# Side-chain swaps in a minibinder for ribosome-binding factor A

The target was ribosome-binding factor A from Desulforamulus reducens.

Target sequence: MSHRPERVAEAIKKEVADLIRNDIKDPRIGFVTITGVEVTRDLSFAKIFISVMGSDAHRQETLSILQKSAGYMRSEIGRRIKLRHAPELIFKLDTSLDHGTRIAEILHEINSQEAKPTHE

Starting binder sequence: SRRLRRIAAAARRDYRRYARYYGRLFREPVSPPPELAARLFREHMAELARDYEGVFAEIRRRMQ

Co-folded model of the target and the binder:
């Protein structure tokens, strides 16, 4: 019982990756990696974290296309996993792999350190 | 300065880590058609290089 959302999350990860690769025929979709899926205990929502290679514009465009296809993917997932009520799919960009965020941190470090650092 | 050299070393490590990660993504079979994939990869690698060159340029400017 306590593993039901995790099992559904693993199945959704596999099926969404297959749908993106084989069924969503939009050439604007960049390299997409699913880095995680979180499913609510009542199976109402599945948050799907993706990493997309490309510019910020390409990342947002890919996210938009996937979110617009979420209804189609939800229906396919319900059929493939045999869920009575498939969860709504919410796509999110995984920012933990975003080198742009790291660049901003480094530049801030360089520019803000005019005084000697203090140890704590 | 020693502080700026540490930041530069960390930035080089970050750049290599991201380049390796992105190279692995390019080899995954779930990517878009090969021609589009190659273009997107080249564009993204150029962006990564440009961003980190900006960091190194700023460090060089500060070390003058």
């Amino acid at each position: 019982m306590s593993h039901r959302p995790e099992r559904v999350a693993e199945a959704i990860k596999k099926e969404v990756a297959d749908l993106i690769r084989n069924d969503i025929k939009d050439p604007r979709i960049g390299f997409v990696t699913i880095t995680g899926v979180e499913v609510t205990r009542d199976l109402s929502f599945a948050k799907i974290f993706i990493s997309v290679m490309g510019s910020d514009a390409h990342r947002q465009e890919t996210l938009s296309i996937l979110q617009k296809s979420a209804g189609y993917m939800r229906s396919e997932i319900g059929r493939r996993i045999k869920l009575r009520h498939a969860p709504e799919l919410i796509f999110k960009l995984d920012t933990s792999l975003d080198h742009g965020t790291r660049i901003a941190e480094i530049l801030h470090e360089i520019n803000s350190q005019e005084a000697k650092p203090t140890h704590e | 300065s020693r502080r700026l050299r540490r930041i530069a070393a960390a930035a080089r490590r970050d750049y290599r880590r991201y380049a390796r990660y992105y190279g692995r993504l390019f080899r995954e079979p779930v990517s878009p058609p090969p021609e589009l994939a190659a273009r997107l990869f080249r564009e993204h690698m150029a962006e990564l290089a440009r961003d980190y060159e900006g960091v190194f340029a700023e460090i060089r400017r500060r070390m003058q």

All structures and binding effects described here were computed, and only experiments could confirm them.

## L4M, D14E and A37V

The predicted effect of combining L4M, D14E and A37V was negative. In the starting binder, Leu4 grazed the target's Ile110, Asp14 formed a salt bridge with its Arg102, and Ala37 lay against its Phe31. Glutamate kept the charge at position 14 but lengthened the side chain, while valine added bulk at 37. The variant could not be placed reliably, so the responsible swap was unclear, and the starting design remained the current lead.

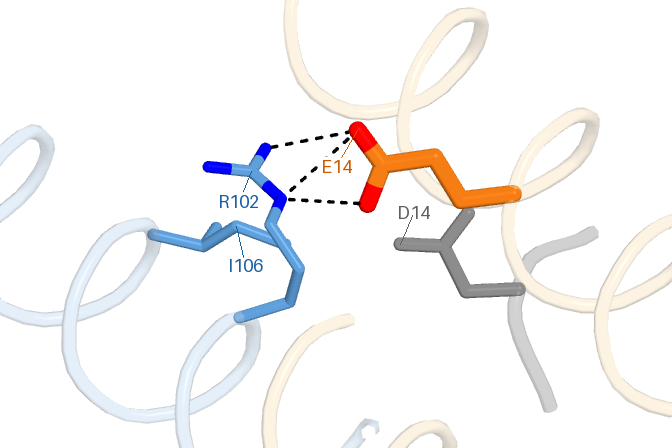
D14E beside the target's Arg102 and Ile106, with the old side chain in gray, the new one in orange and target residues in blue. These views use one predicted model apiece and draw its polar contacts as dashes; the text goes by what most predictions agree on, which may be fewer bonds.

## L25I

L25I had an essentially neutral predicted effect. Leu25, in the binder's first helix, touched Thr33 and Met53 on the target's strands, whereas isoleucine reached only Met53. Either hydrophobic shape apparently sufficed at this stage, and leucine was retained.

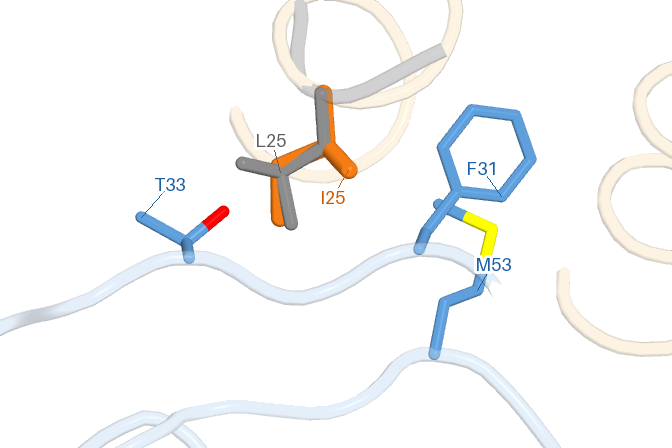
L25I with the target's Phe31, Thr33 and Met53.

## A37F, V55T and E58P

Together, A37F, V55T and E58P had a strongly negative predicted effect and were discarded. In the binder's second helix, Ala37 had met the target's Phe31, Val55 had nestled among its Ile103, Ile106 and Leu107, and Glu58 had brushed its Ile110 and Asn111. No dependable binding arrangement emerged. Phenylalanine could have crowded the first site, threonine brought a hydroxyl to a hydrophobic patch, and proline tends to break helices, but these possibilities could not be separated.

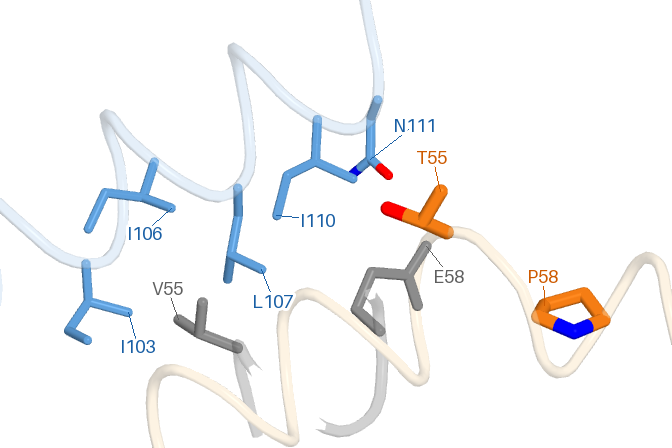
V55T and E58P overlaid on the earlier design's pose, with the target's Ile103, Ile106, Leu107, Ile110 and Asn111.

## Y18N

For Y18N, the predicted effect was negative. The ring of Tyr18, in the binder's first helix, had spanned the target's Leu97, Asp98, His99 and Arg102. With asparagine, the binder's position became uncertain, probably because a short amide could not cover the same surface. Tyrosine stayed.

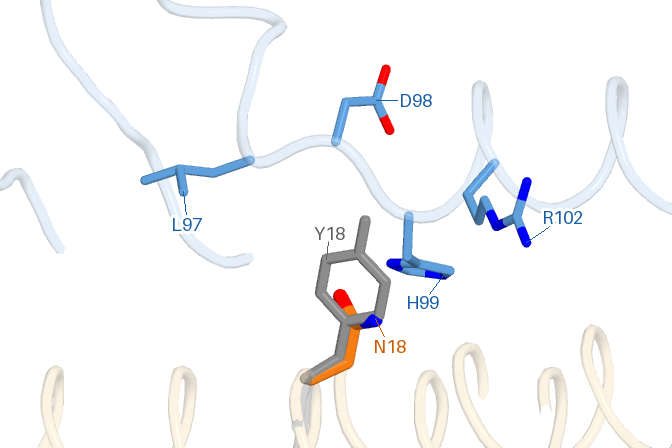
Y18N overlaid on the earlier design's pose, with the target's Leu97, Asp98, His99 and Arg102.

## D14Y

The single swap D14Y had a negative predicted effect and was dropped. The binder's Asp14 had rested against the target's Arg102 and paired with its charge, whereas the tyrosine variant had no well-defined placement. Tyrosine both removed the charge and added a large ring. Since the earlier variant with glutamate had also fared poorly, limited room was a plausible explanation.

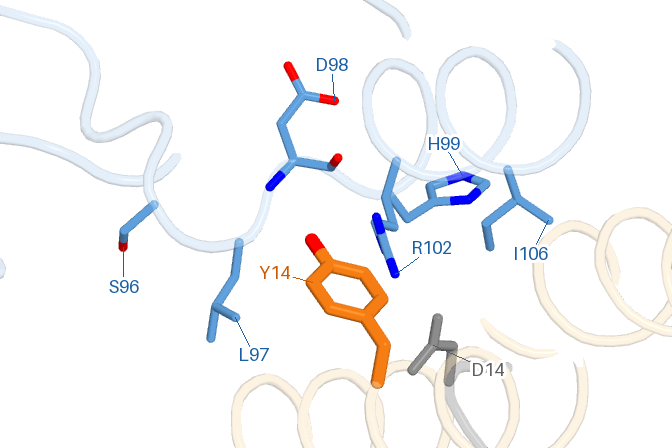
D14Y among the target's Ser96, Leu97, Asp98, His99, Arg102 and Ile106.

## P29N

With P29N, the predicted effect was strongly positive. Pro29, in the loop between the binder's helices, had only skimmed the target's Arg21, but asparagine lay against its Phe31. The neighboring binder residues also engaged more closely: Leu25 gained a hydrogen bond from its backbone to the target's Thr33 and a contact with Ser51, and Val30 paired backbone to backbone with the target's Val32.

Proline restricts the chain, whereas asparagine accommodates unusual turn conformations, so the swap may have let the loop settle along the target's strand. This variant became the current lead.

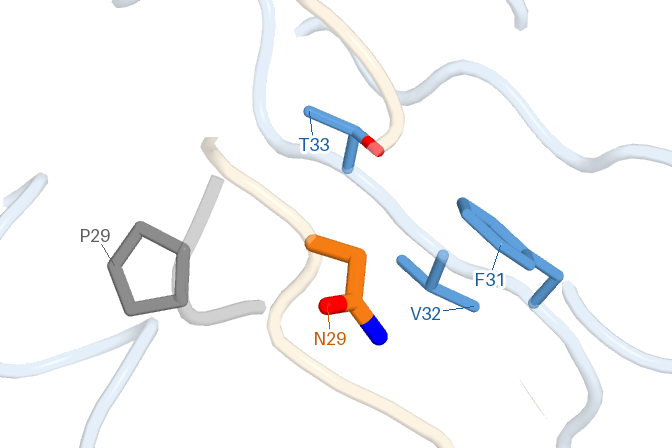
P29N, with the earlier binder overlaid on the variant's pose, near the target's Phe31, Val32 and Thr33.

## S31V, H44T and Y52L

A large negative effect was predicted for S31V, H44T and Y52L together. Ser31 in the binder's loop had hydrogen-bonded to the backbone of the target's Gly30 and paired its own backbone with Val32. In the second helix, His44 had touched the target's Met53, and Tyr52 its Ile103 and Ile106. The variant could not be positioned with confidence. Losing the serine hydroxyl or the tyrosine ring might have mattered, although no swap was isolated, and none was kept.

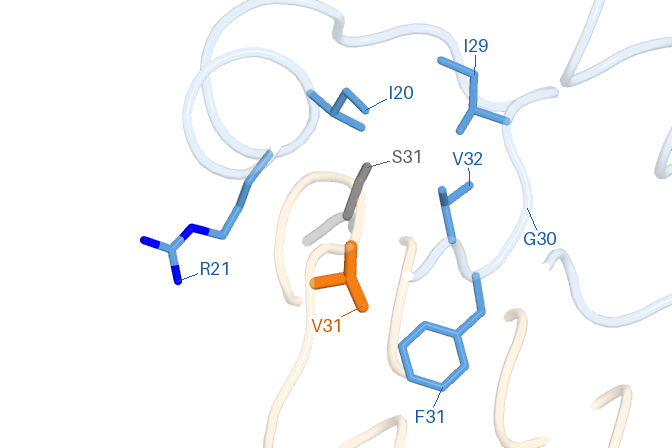
S31V with the target's Ile20, Arg21 and Ile29 through Val32.

## P33N, L36E and H44S

The predicted effect of P33N, L36E and H44S was large and positive. Neither Pro33 in the binder's loop nor Leu36 in its second helix had made a consistent contact. Asn33 now hydrogen-bonded to the backbone of the target's Asp26 and Ile29, Glu36 lay against its Gly30, and Ser44 preserved the contact with its Met53. The binder's Pro32 shifted from the target's Phe31 to Arg21, Leu25 gained contact with that Phe31, and Ser31 lost its backbone pairing with the target's Val32.

An amide suits the exposed backbone of a target loop, which made Asn33 a plausible contributor, but the gain could be credited only to the set. All three swaps joined P29N in the current lead.

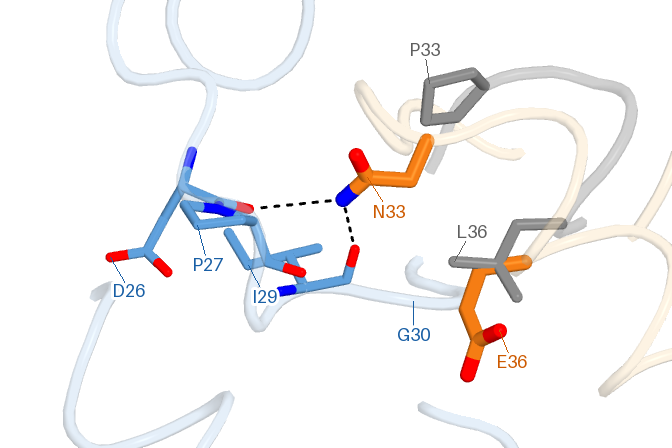
P33N and L36E, with the earlier binder overlaid on the variant's pose, beside the target's Asp26, Pro27, Ile29 and Gly30.

## L25N, A37Y and I59W

L25N, A37Y and I59W produced a strongly negative predicted effect and were rejected. The binder's Leu25 had covered the target's Phe31, Thr33, Ser51 and Met53. Asparagine still touched Phe31 and hydrogen-bonded to Thr33, but no longer reached the other two. Tyr37 lay against the target's Gly30 and Phe31 without alanine's backbone bond to Gly30, while Trp59, like isoleucine, met its Ile110.

The binder's loop also lost the bonds from Asn29 to the target's Arg21 and from Asn33 to its Asp26. Reduced hydrophobic cover and a displaced loop may both have contributed.

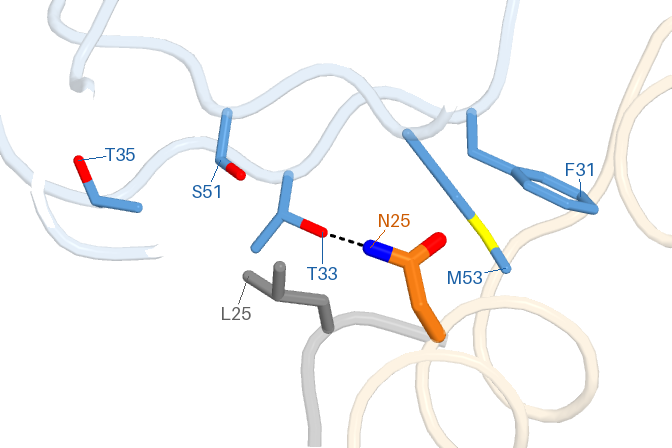
L25N with the target's Phe31, Thr33, Thr35, Ser51 and Met53.

## R3L, D14G and F41W

The combination of R3L, D14G and F41W was predicted to make little difference and was not adopted. The binder's Leu3 still touched the target's Gln113 but lacked arginine's hydrogen bond to the Glu109 backbone. Gly14 gave up the salt bridge to the target's Arg102, and Trp41 met its Phe31 and Met53 as phenylalanine had. Unless another swap compensated, the salt bridge was dispensable here, which suggested that bulk had been the difficulty with D14Y.

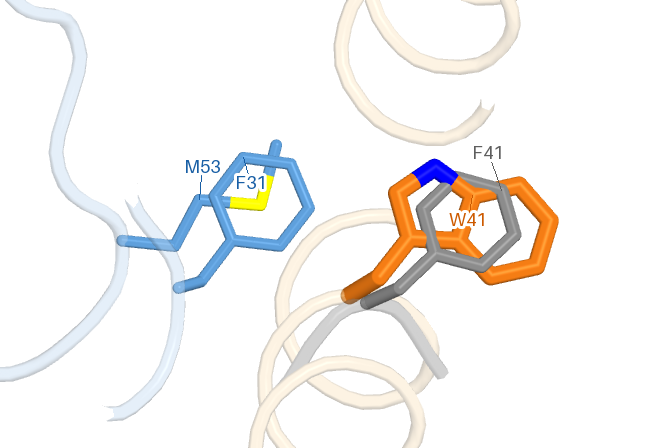
F41W beside the target's Phe31 and Met53.

## E47F

For E47F, the predicted effect was neutral. Glu47 in the binder's second helix had rested against the target's His99, which phenylalanine only brushed. The aromatic ring apparently found no useful surface to cover, and glutamate remained.

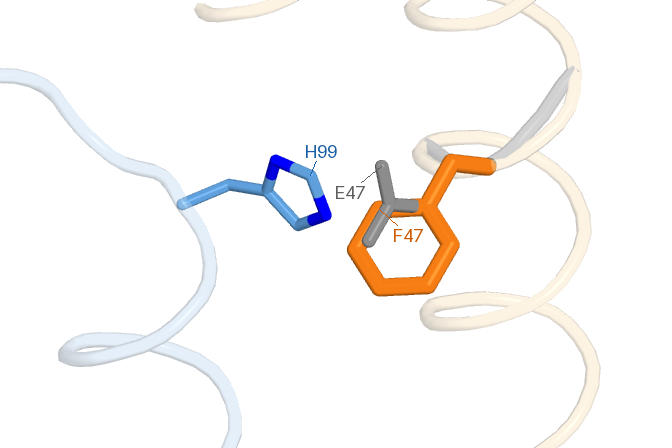
E47F near the target's His99.

## N29M

N29M carried a negative predicted effect. Methionine maintained the binder's contact with the target's Phe31, but the backbone hydrogen bond from position 29 to the target's Arg21 disappeared. Further along the binder's loop, Pro32 left the target's Arg21 and Lys25, and Asn33 lost its bond to Asp26, although Val30 picked up a contact with Arg21. These changes suggested that Asn29, which was retained, helped shape the whole loop.

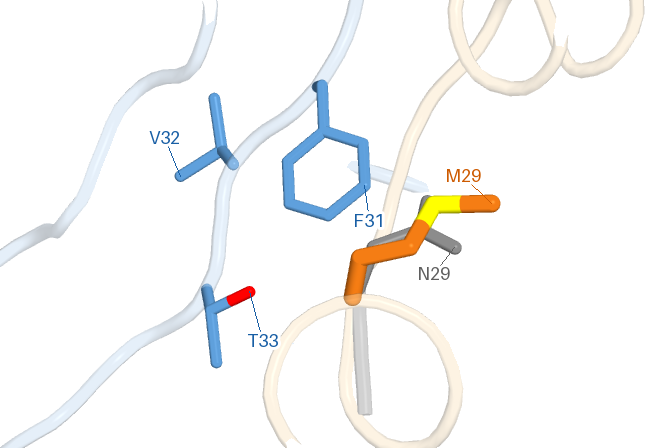
N29M with the target's Phe31, Val32 and Thr33.

## N29H, N33Y and L40W

When N29H, N33Y and L40W were combined, the predicted effect was strongly negative. The binder's His29 kept asparagine's contacts with the target's Arg21 and Phe31. Tyr33 leaned on the target's Asp26 and Pro27 but made neither of the backbone bonds formed by Asn33. Trp40, in the second helix, extended beyond the target's Gly30 and Phe31 to reach Gly54 and His58.

Meanwhile, the binder's Glu36 and Ala37 lost their hold on the target's Gly30, and Leu25 left its Met53. The added aromatic surface seemed a poor exchange for that close fit, and the set was discarded without any one swap being singled out.

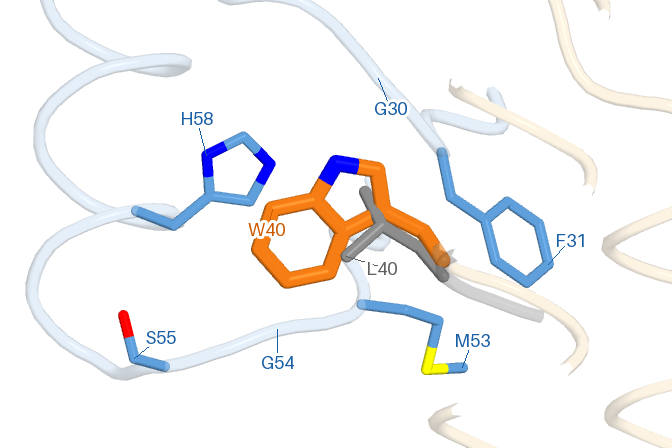
L40W among the target's Gly30, Phe31, Met53, Gly54, Ser55 and His58.

## N29S

The predicted effect of N29S was negative, leaving the current lead unchanged. Like methionine, the binder's Ser29 touched the target's Phe31 but lacked the backbone bond to Arg21. The binder's Asn33 also lost its bonds to the target's Asp26 and Ile29, and Leu25 lost contact with Met53. With both a small polar residue and a long hydrophobic one falling short, the advantage probably lay in asparagine's particular geometry as well as in the absence of proline.

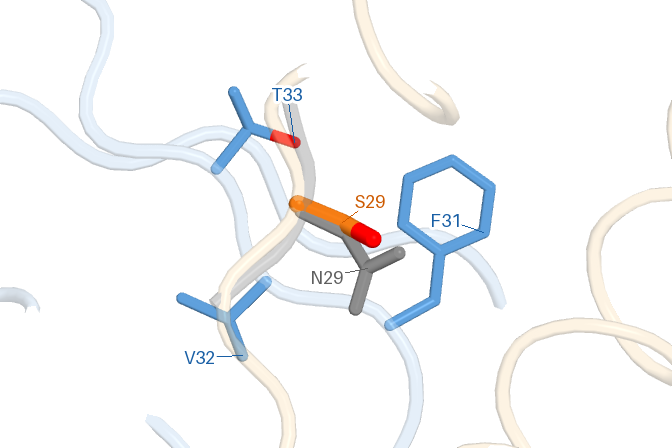
N29S with the target's Phe31, Val32 and Thr33.

## S31D, N33T and Y52R

For S31D, N33T and Y52R, the prediction was a large negative effect, and none was carried forward. The binder's Ser31 and Asn33 had hydrogen-bonded to the target's backbone at Gly30, Asp26 and Ile29, while Tyr52 had covered its Ile103 and Ile106. The variant's placement was too uncertain to interpret. In principle, aspartate is a poor hydrogen-bond donor, threonine has less reach than asparagine, and arginine brings charge to a hydrophobic surface, so any of them could have contributed.

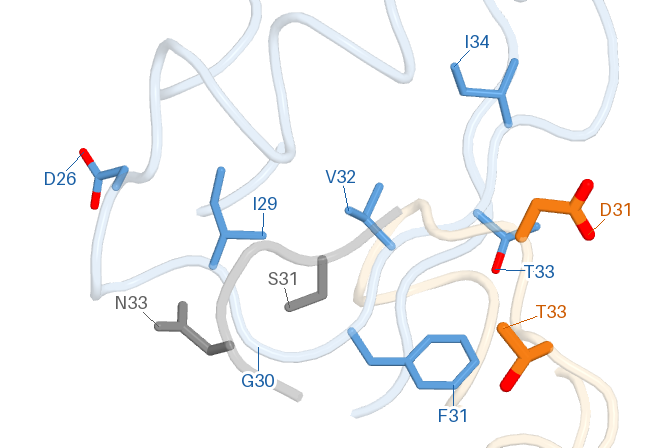
S31D and N33T overlaid on the earlier design's pose, with the target's Asp26 and Ile29 through Ile34.

## R17H

R17H was essentially neutral in its predicted effect. Both arginine and histidine, in the binder's first helix, made only glancing contact with the target's Leu97. The position appeared peripheral, and arginine was kept.

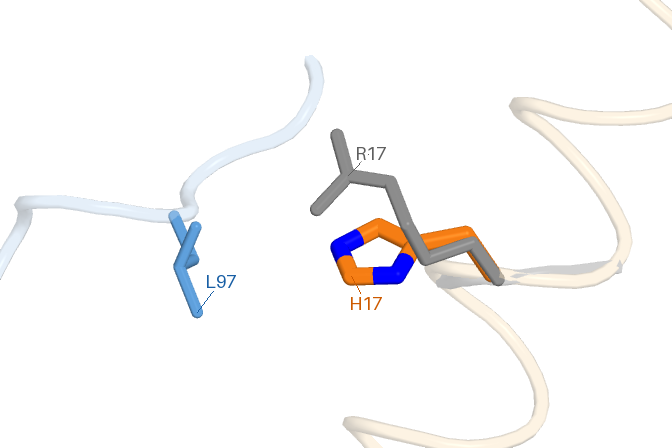
R17H near the target's Leu97.

## L4M, E47L and L48R

A negative effect was predicted for L4M, E47L and L48R, which were set aside. The binder's Met4 made fuller contact with the target's Ile110 than leucine had. However, Glu47 and Leu48 had both rested against the target's His99, whereas Leu47 had no stable contact and Arg48 merely grazed His99 and Gly100. The binder's Tyr22 also lost its contact and hydrogen bond with that histidine, and Tyr18 left the target's Asp98. Disruption around His99 was a likely explanation, though it could not be assigned to one swap.

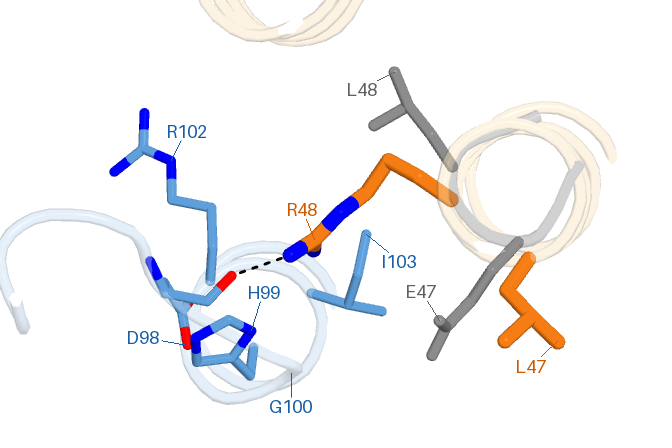
L48R and E47L with the target's Asp98, His99, Gly100, Arg102 and Ile103.

## R3E

Reversing a charge with R3E had no appreciable predicted effect, and the swap was not kept. Near the binder's N-terminus, glutamate preserved contact with the target's Gln113 but lost arginine's hydrogen bond to the Glu109 backbone. As with the Leu3 variant, that bond appeared to matter little.

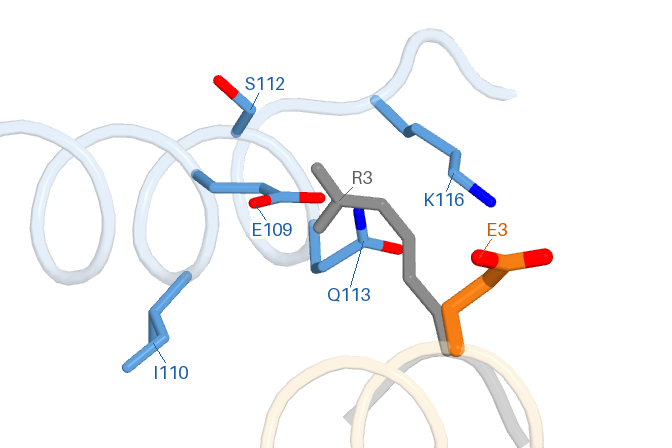
R3E with the target's Glu109, Ile110, Ser112, Gln113 and Lys116.

## R3E, P32Y and F41M

With R3E, P32Y and F41M together, the predicted effect was negative, and the current lead stood. The binder's Glu3 again touched only the target's Gln113. Tyr32 kept proline's contacts with the target's Arg21 and Lys25 but not Ile29, and Met41 reached its Phe31 but not Met53. The binder's Asn33 and Ala37 also lost their hydrogen bonds to the target's backbone. Because R3E alone had been neutral, P32Y, F41M or both were the likelier cause.

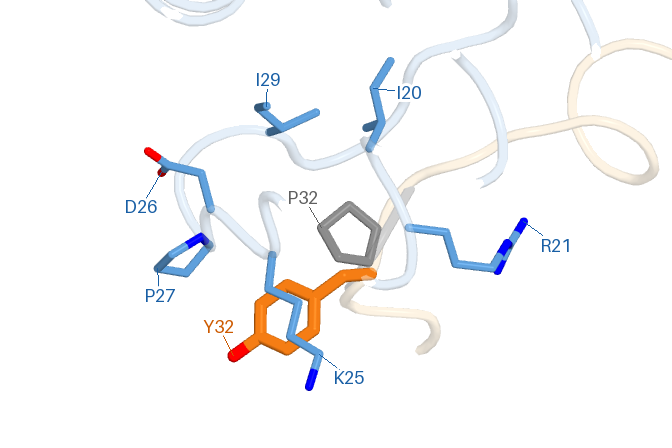
P32Y with the target's Ile20, Arg21, Lys25, Asp26, Pro27 and Ile29.

## The resulting design

The best design overall carried P29N, P33N, L36E and H44S. Its interface was modelled with confidence, and the predicted effect relative to the starting binder was strongly positive.

Final binder sequence: SRRLRRIAAAARRDYRRYARYYGRLFRENVSPNPEEAARLFRESMAELARDYEGVFAEIRRRMQ

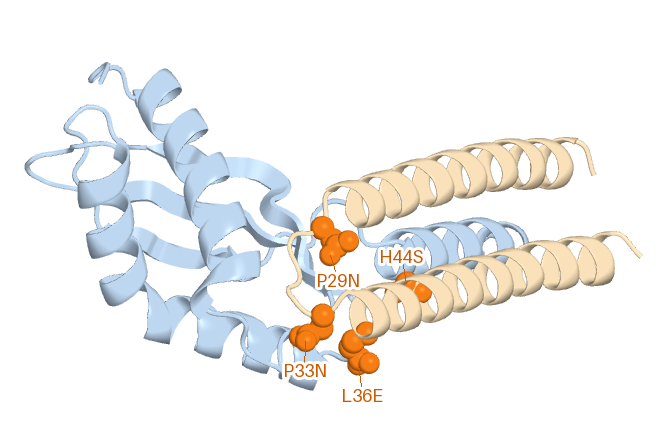
The whole final complex, with the target in pale blue, the binder in pale orange and side chains that differ from the start as orange spheres.

## What the target wanted from a binder

Above all, the predictions favored a binder loop that fitted closely against the target's Arg21 and the stretch from Asp26 to Thr33. Asparagine at binder position 29 had the most direct support, outperforming proline, methionine and serine. Val30 and Ala37 supplied backbone pairing, Ser31 and Asn33 supplied polar groups for the target's backbone, and Pro32 fitted between these contacts. Every variant that lost a hydrogen bond from the binder's Asn33 fared worse.

Along the binder's helices, the favored design offered hydrophobic side chains at 25 and 41 to the target's Phe31 and Met53. It surrounded the target's His99 with Tyr18, Tyr22, Leu48 and Asp51, and laid Ile7, Tyr52, Val55 and Ile59 along the nonpolar face formed by the target's Ile103, Ile106, Leu107 and Ile110. Of these binder residues, only Tyr18 and Leu25 were tested alone. Binder positions 3, 17 and 47 tolerated the single swaps tried.

The predictions argued against shrinking the binder's Tyr18 to asparagine or placing a large ring at position 14. More tentatively, because the evidence came from combined swaps, they disfavored bulky residues at 32, 33, 37 and 40, polar or charged residues in the hydrophobic contacts at 25, 48, 52 and 55, and proline within the second helix.